Interviewer: The target is a bacterial plasmid stabilization system protein, with this sequence: MSHMFALRFAKSAAKGLARMPQGTARRMLGELKTIAADPAAYRGDWKPLQGSPFWRLRVGDWRAICEVQRGELVLLVVKVAPRGDVYK

The starting binder is an antibody Fv: VH: QVQLQQSGPRLVRPSQTLSLTCAISGDSISSDYVVWSWIRQSPSRGLEWLGRTIVFGSGSNDYAVSVKSRITVNPDTSRNQFTLQLNSVTPEDTALYYCARFPIENPDKPIWGQGTLVTVSS VL: QSALTQPASVSGSPGQSITISCTGTSSDIGEYNDVSWYQQHPDKAPKVLLYEVSKRASGVSSRFSGSKSGNTASLTISGLQAEDQADYHCSSYNTNHERVFGGGTKLTVL

The predicted pose of the binder on its target:
């Protein structure tokens, strides 16, 4: 049985979403909601980051770094940034 | 339907602070994934984005570099409105000021206020 | 001076097609595919016609189309009608996270 996760944004990630080009922000938010609804079924550019609890969603030149909190059923978006800045 | 109603003075003297209010009906300023913005329009500069505020995710603001030293945008959740303060105005700040609602999920459905023409002169 | 350059004016006759250009730097328009076009009639707020380069907003006629190549976006209006007489503004997001606009184009329908 797949589980639905609550989508939440840390302060820096919410700022990142508001700073994105409008169409990219819409697409990223839509993908994040889709991941949260059923992470196991998601087939987009969503990959675990080796050696961490974090996952990375790629949309165009932008990345979202997320923590999948399985016990709490929360998908926490920790950072949203363009390519090259997301790991800083 | 969502509406943005602007208010504020139409004449401001040089060196004073321009203050405008944008009241929101049909939506909450705290709505997730909505960006609240101020944009102005003048014959010499056309449309010019001034700044934005969000309330979701514990809030944040961003301002255009050209006005960053003089501008503040403040959400007011208790009154369901947001304000623009622009300090130390000059005649170059004479413009038609708009507030706007830019929904991230529906970029085809921005809402603009009615506009407030502010003249800066002695 | 505007970050994006548009012609100051364009004219056409009913039934014709016209194109309005919008050009900037790679930082102001070239890097992202997030160009919007707004129509503004006298004494009215701007109304979005196109977003994400070529997508039409709900209720907008298929006579309006958009494209972008490199640092130049274009709005094409086919089958000109009298009500198309208005100001047209392009907008983009730049790499400094600001929304930028063109200087506007006055379209006259002759």
């Amino acid at each position: 049985m797949s589980h639905m996760f609550a989508l939440r944004f840390a302060k820096s990630a919410a700022k990142g979403l508001a700073r994105m080009p409008q169409g990219t922000a819409r697409r990223m938010l839509g993908e994040l909601k889709t991941i949260a609804a059923d992470p196991a079924a998601y087939r987009g550019d969503w990959k675990p980051l080796q050696g961490s609890p974090f996952w990375r969603l790629r949309v165009g030149d932008w990345r979202a770094i997320c923590e999948v909190q399985r016990g709490e059923l929360v998908l926490l978006v920790v950072k949203v940034a363009p390519r090259g800045d997301v790991y800083k | 339907q969502v509406q943005l109603q602007q208010s504020g003075p139409r004449l401001v003297r040089p060196s004073q602070t321009l203050s405008l209010t944008c009241a929101i009906s049909g939506d909450s300023i705290s709505s997730d994934y909505v960006v609240w913005s101020w944009i102005r329009q003048s014959p010499s500069r056309g449309l010019e984005w001034l700044g934005r505020t969000i309330v979701f995710g514990s809030g944040s603001n961003d301002y255009a570099v050209s006005v960053k030293s003089r501008i503040t945008v403040n959400p007011d959740t208790s009154r369901n409105q947001f304000t623009l303060q622009l300090n130390s105005v000059t005649p170059e700040d004479t413009a038609l000021y708009y507030c706007a609602r830019f929904p991230i999920e529906n970029p085809d459905k921005p809402i603009w206020g009615q506009g407030t023409l502010v003249t800066v002169s002695s | 001076q505007s970050a994006l350059t548009q012609p100051a004016s364009v004219s056409g006759s009913p039934g014709q097609s016209i194109t309005i250009s919008c050009t900037g730097t790679s930082s102001d328009i070239g890097e992202y595919n997030d160009v919007s076009w707004y129509q503004q009639h006298p004494d009215k707020a701007p109304k979005v016609l196109l977003y994400e380069v070529s997508k039409r907003a709900s209720g907008v006629s298929s006579r309006f189309s958009g494209s972008k190549s490199g640092n130049t976006a274009s709005l094409t209006i086919s089958g000109l009608q009298a009500e198309d007489q208005a100001d047209y503004h392009c907008s983009s997001y730049n790499t400094n996270h600001e929304r930028v606009f063109g200087g506007g184009t006055k379209l006259t329908v002759l």

Where do they meet?

Designer: Mostly along a helical stretch of the target. The heavy chain, HC, covers hydrophobic F9, L17 and L29 and basic K11, K15, R19 and K33. The light chain, LC, sits around target P21, Q22 and G23. Binder residues carry HC or LC, unprefixed residues are the target's, and numbering is sequential along each chain. Nothing here is measured: structures and effects on binding are all model predictions.

Interviewer: Each trial is compared with the incumbent, the best design so far. Does the starting binder bind better with LC Y32V?

Designer: No, it is predicted to bind far worse. LC Y32 rests against P21, and with valine the model finds no reliable pose. Aromatic rings stack well on proline, and valine probably lacks the reach and surface to substitute.

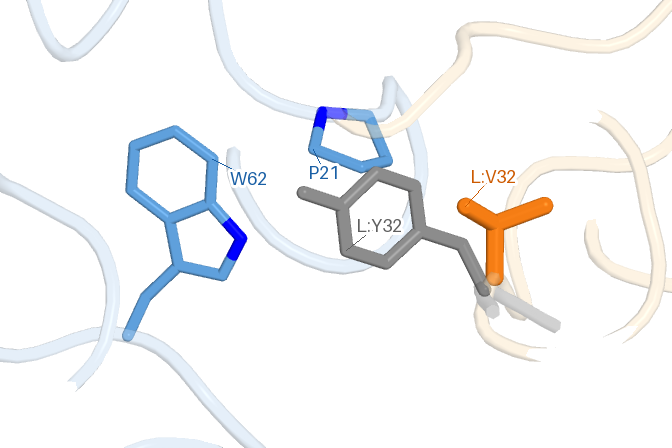
LC Y32V laid onto the earlier design's pose near P21 and W62, with the old side chain gray, the new one orange and target residues blue. Each close-up shows one of several predicted models, with close polar atoms joined by dashes; the description keeps to bonds found in a majority of the models.

Interviewer: Would HC S58G leave it binding any differently?

Designer: Yes, more strongly in the prediction, so this becomes the incumbent. Serine lies against K11, whereas glycine hardly reaches it, and the HC G59 backbone hydrogen bond to K11 disappears. Those losses don't explain a gain, though glycine may let the loop turn more easily.

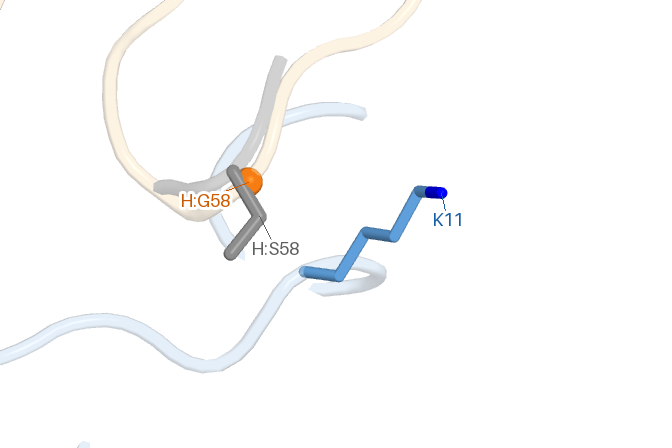
HC S58G beside target K11.

Interviewer: Does LC D34H weaken binding?

Designer: Yes, predicted binding falls sharply. LC D34 contacts P21 and Q22 and hydrogen-bonds to the backbone of Q22 and G23. The histidine variant has no dependable pose, so I can only infer that its ring fits poorly so close to the target backbone.

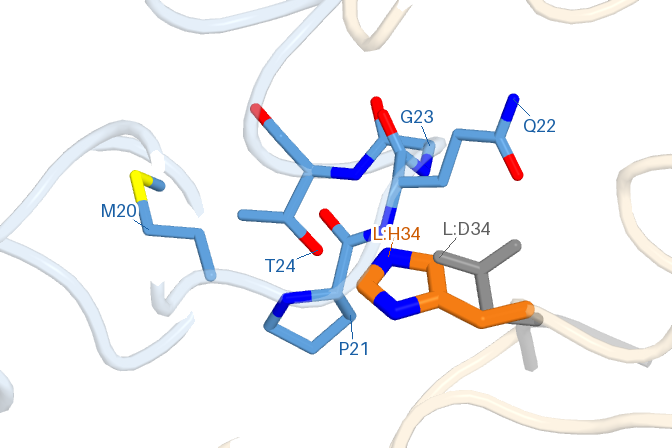
LC D34H laid onto the earlier design's pose near target P21, Q22 and G23.

Interviewer: True or false: HC E105Q strengthens binding.

Designer: False; modelled binding gets weaker. Glutamate touches L29 and forms a salt bridge with K33. Glutamine contacts both and hydrogen-bonds to K33, but it is neutral, which suggests that the charge itself matters.

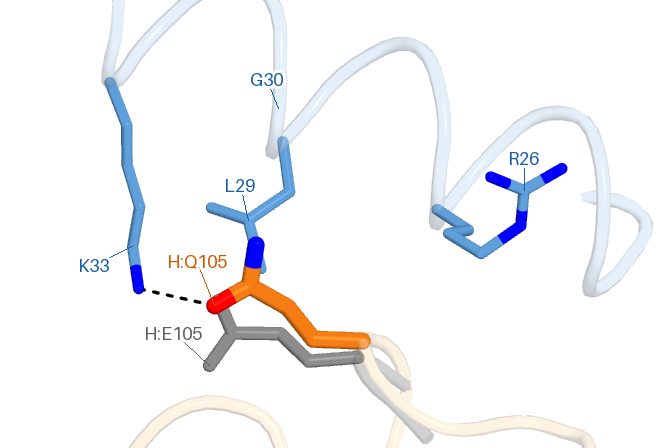
HC E105Q with target R26, L29 and K33.

Interviewer: Is binding better with HC I104S?

Designer: No, it is predicted to be worse. Isoleucine nestles against L17 and A25, while serine only grazes its surroundings, and HC E105 loses contact with L29. A small polar group probably leaves this hydrophobic patch poorly covered.

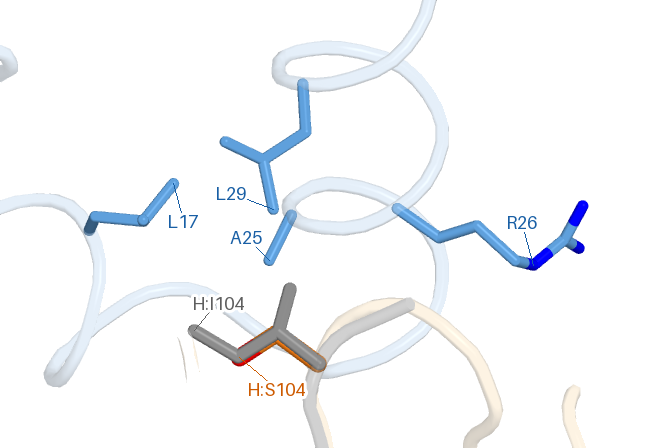
HC I104S among target L17, A25, R26 and L29.

Interviewer: Would LC E31K make any difference?

Designer: Yes, computed binding is stronger, and the mutation joins the incumbent. Glutamate sits near D61, another negative charge. Lysine scarcely touches D61, so relief of repulsion is a likelier explanation than a new salt bridge.

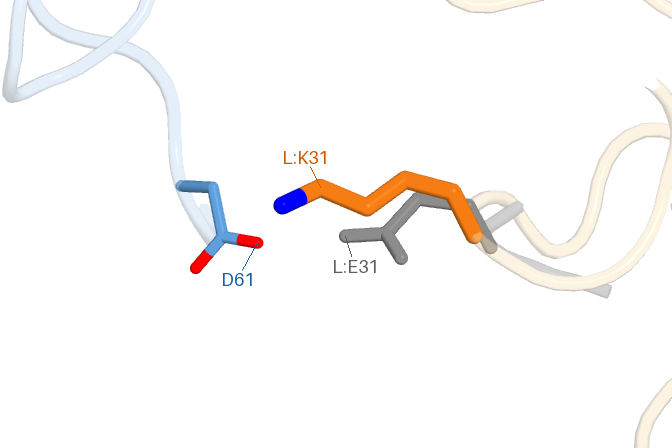
LC E31K beside target D61.

Interviewer: Does HC G57V weaken binding?

Designer: Yes, greatly, the model predicts. Glycine only skims the target, while valine presses against F9, K11 and A14, and neighbouring HC F56 loses L17. Despite the added contact, a branched side chain may push the loop out of position.

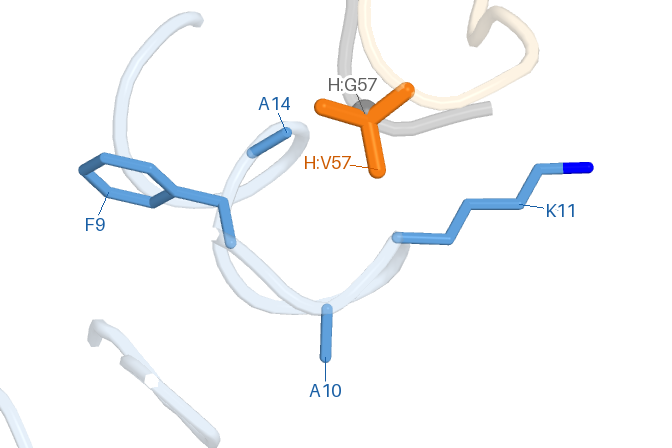
HC G57V with target F9, A10, K11 and A14.

Interviewer: True or false: HC S60K strengthens binding.

Designer: False; predicted binding gets much weaker. Both side chains lie against K15, so the likely trouble is placing a positive charge beside a target lysine on an already basic surface.

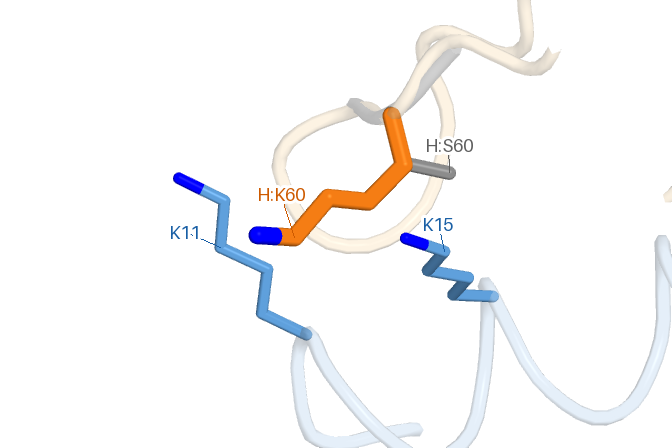
HC S60K near target K11 and K15.

Interviewer: Does the binder do better with HC P103Y + LC K55R?

Designer: No, its computed binding is worse. HC position 103 only brushes Q22 either way, and LC position 55 remains a positive charge near R26. HC Y33 loses contact with K33, which may contribute, but neither mutation can be blamed alone.

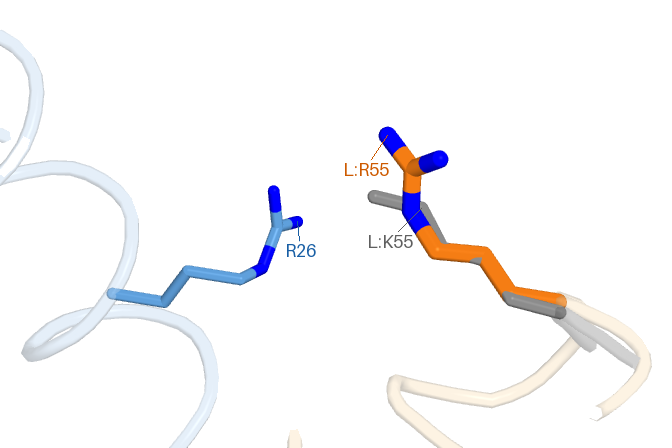
LC K55R beside target R26.

Interviewer: Would HC F56W + LC Y32W bind any differently from the incumbent?

Designer: Yes, more strongly by prediction, and both are carried forward. HC W56 keeps the contacts with A14 and L17, while LC W32 extends from P21 to D61, W62 and P82. Elsewhere, K15 gains a backbone hydrogen bond from HC N61 and a salt bridge with HC D62, and LC H97 reaches W62. HC R52 loses a hydrogen bond to the A18 backbone, and LC D34 its packing against Q22. The broader LC ring plausibly helps, but the two mutations aren't separated.

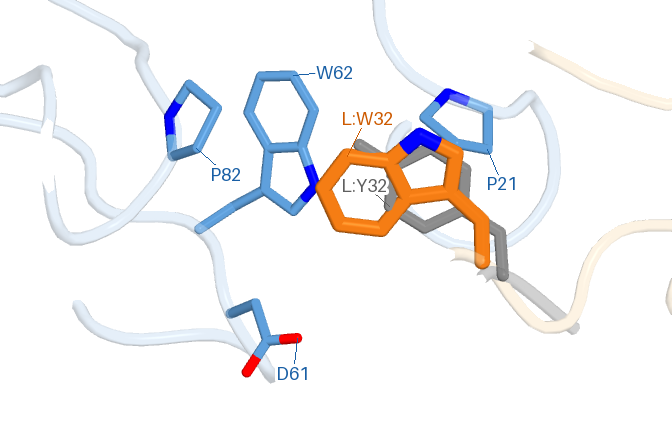
LC Y32W with target P21, D61, W62 and P82.

Interviewer: Does HC Y33T weaken binding?

Designer: Yes, it is predicted to. In the incumbent, tyrosine spans F9, L29 and K33. Threonine loses K33, and LC H97 loses W62, although HC I104 picks up L29. The shorter side chain seems unable to cover the whole patch.

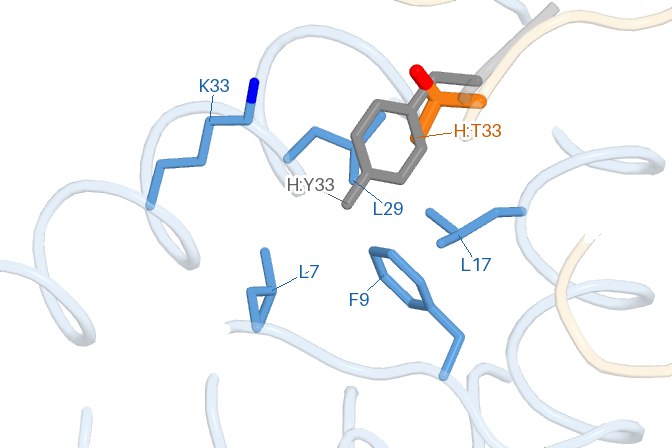
HC Y33T among target F9, L17, L29 and K33.

Interviewer: True or false: LC E52Q strengthens binding.

Designer: False; modelled binding is essentially unchanged, so the incumbent stays. Glutamine keeps the contact with G23 but gives up the salt bridge with R26. That charge pair appears to matter less than the one at K33.

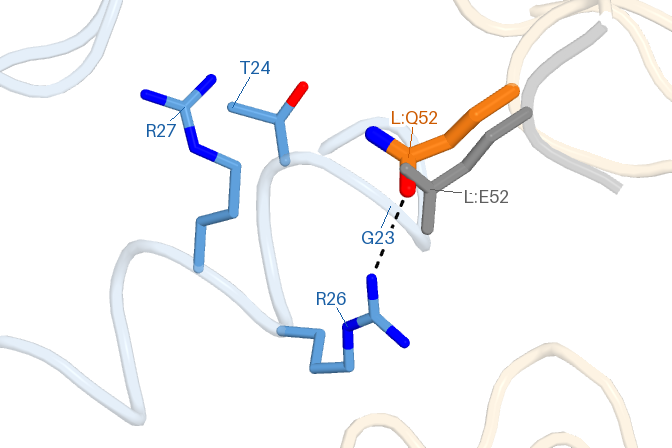
LC E52Q near target G23 and R26.

Interviewer: Is binding better with HC R52G + LC K31Y?

Designer: No, the prediction is worse. Glycine removes a positive charge near R19, but also the arginine's packing against it. LC Y31 hydrogen-bonds to R83, while the HC D62 salt bridge to K15 and the LC R99 hydrogen bond to Q22 vanish. The losses may outweigh the gains, with either mutation responsible.

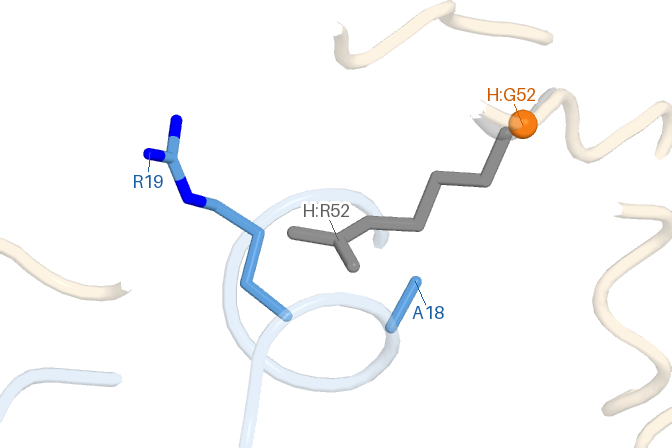
HC R52G beside target A18 and R19.

Interviewer: Would HC Y33L + HC R52E change binding?

Designer: Yes, it is expected to be far weaker. Leucine keeps F9 and L29 but misses K33. Glutamate might seem a natural partner for R19, yet it merely grazes A18, and HC N61 and HC D62 lose their polar links to K15. Lost packing at both positions is a plausible cause, in unknown shares.

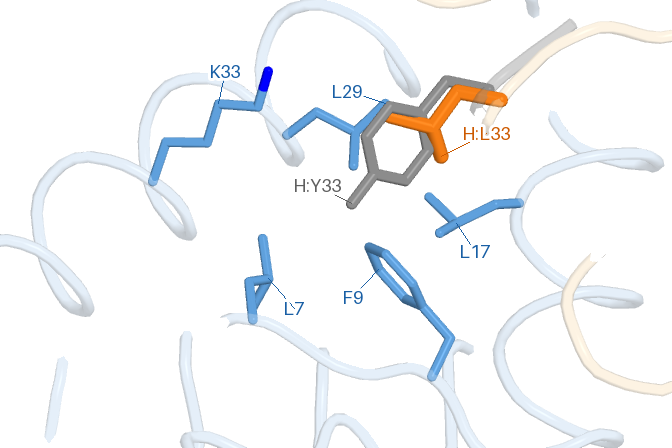
HC Y33L among target F9, L17, L29 and K33.

Interviewer: Does LC Y93M weaken binding?

Designer: No, predicted binding looks unaffected, and the incumbent stands. Tyrosine contacts P21 and Q22 and hydrogen-bonds to the latter. Methionine lies against M20 and P21 instead, and LC R99 also loses its bond to Q22. New hydrophobic contact may offset the polar losses.

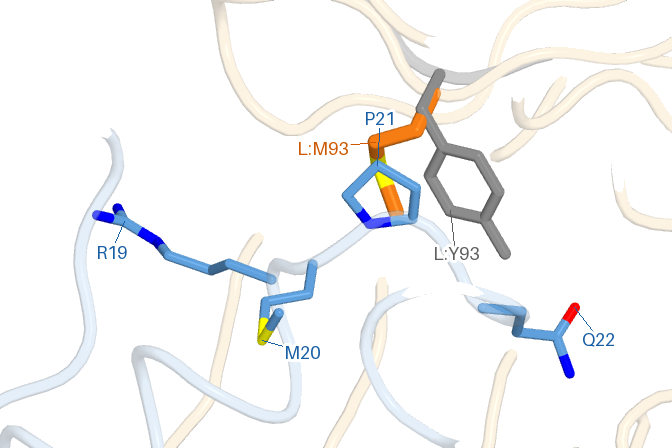
LC Y93M with target M20, P21 and Q22.

Interviewer: True or false: LC D34G + LC H97F strengthens binding.

Designer: False; computed binding is about the same, so neither is kept. Glycine gives up the hydrogen bonds to the Q22 and G23 backbone, and LC E52 loses its bridge to R26. Phenylalanine retains R19 and W62 and adds P82. The effects may cancel, or both may be small.

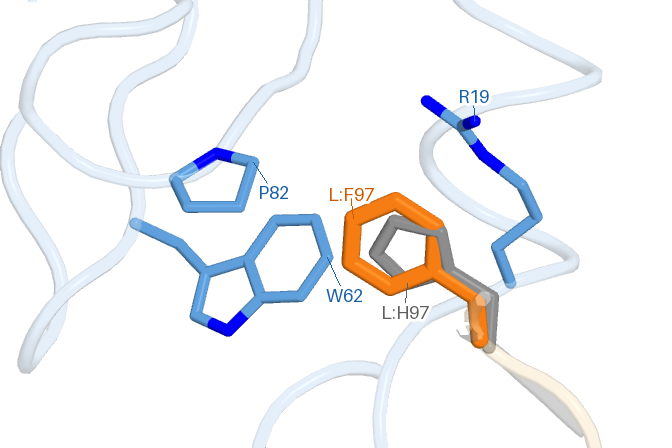
LC H97F with target R19, W62 and P82.

Interviewer: Does the binder bind better with HC Y33W?

Designer: No, worse, according to the model. Tryptophan keeps F9, L29 and K33 and adds L17, so the contacts don't explain the drop. Taken with the smaller replacements, it suggests that tyrosine's particular shape or hydroxyl suits this spot.

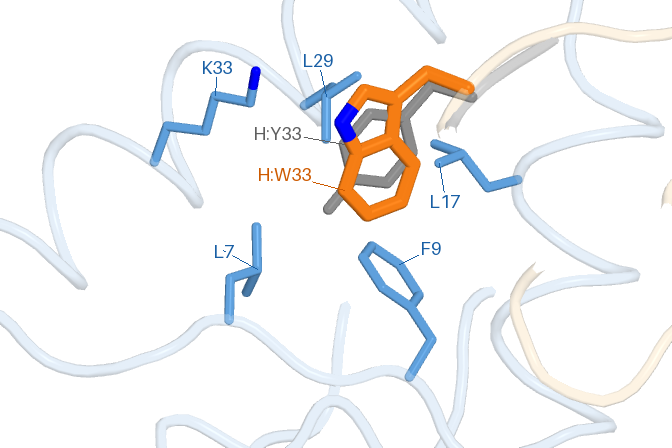
HC Y33W among target F9, L17, L29 and K33.

Interviewer: Would HC S60F leave it binding any differently?

Designer: No, essentially no differently in the prediction, so serine stays. Phenylalanine touches R19 as well as K15, but HC N61 and HC D62 lose their polar links to K15. Since bulk is tolerated, charge remains the likelier problem with lysine here.

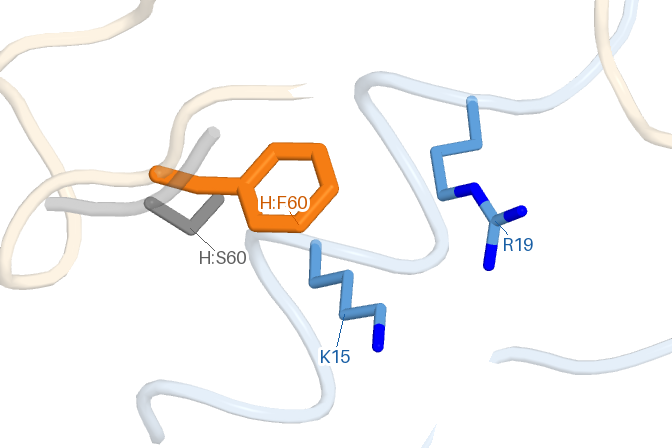
HC S60F near target K15 and R19.

Interviewer: Which design comes out best overall?

Designer: The one carrying HC F56W + HC S58G + LC E31K + LC Y32W. It is predicted to bind far better than the start, with a confidently modelled interface. Its sequence is: VH: QVQLQQSGPRLVRPSQTLSLTCAISGDSISSDYVVWSWIRQSPSRGLEWLGRTIVWGGGSNDYAVSVKSRITVNPDTSRNQFTLQLNSVTPEDTALYYCARFPIENPDKPIWGQGTLVTVSS VL: QSALTQPASVSGSPGQSITISCTGTSSDIGKWNDVSWYQQHPDKAPKVLLYEVSKRASGVSSRFSGSKSGNTASLTISGLQAEDQADYHCSSYNTNHERVFGGGTKLTVL

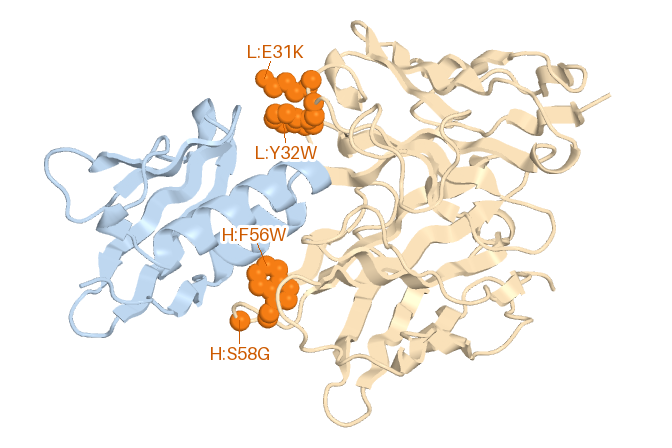
The whole final complex, with the target pale blue, the binder pale orange and side chains that differ from the start as orange spheres.

Interviewer: So what does this target want from a binder?

Designer: The predictions favor well-fitted cover for its hydrophobic surfaces: HC Y33 over F9 and L29, HC I104 against L17 and A25, and a large aromatic at LC position 32 over P21. Tryptophans there and at HC position 56 are favored as a pair. So are glycines at HC positions 57 and 58, each on its own evidence, and a negative charge at HC position 105 facing K33. HC R52 looks worth keeping against R19, although it changes only alongside other mutations.

They disfavor an acid at LC position 31 near D61, lysine at HC position 60 near K15, and histidine at LC position 34 against the target backbone. LC positions 52 and 93 look more forgiving. Extra contact alone is a poor guide, since valine at HC position 57 and tryptophan at HC position 33 both touch more of the target while lowering predicted binding.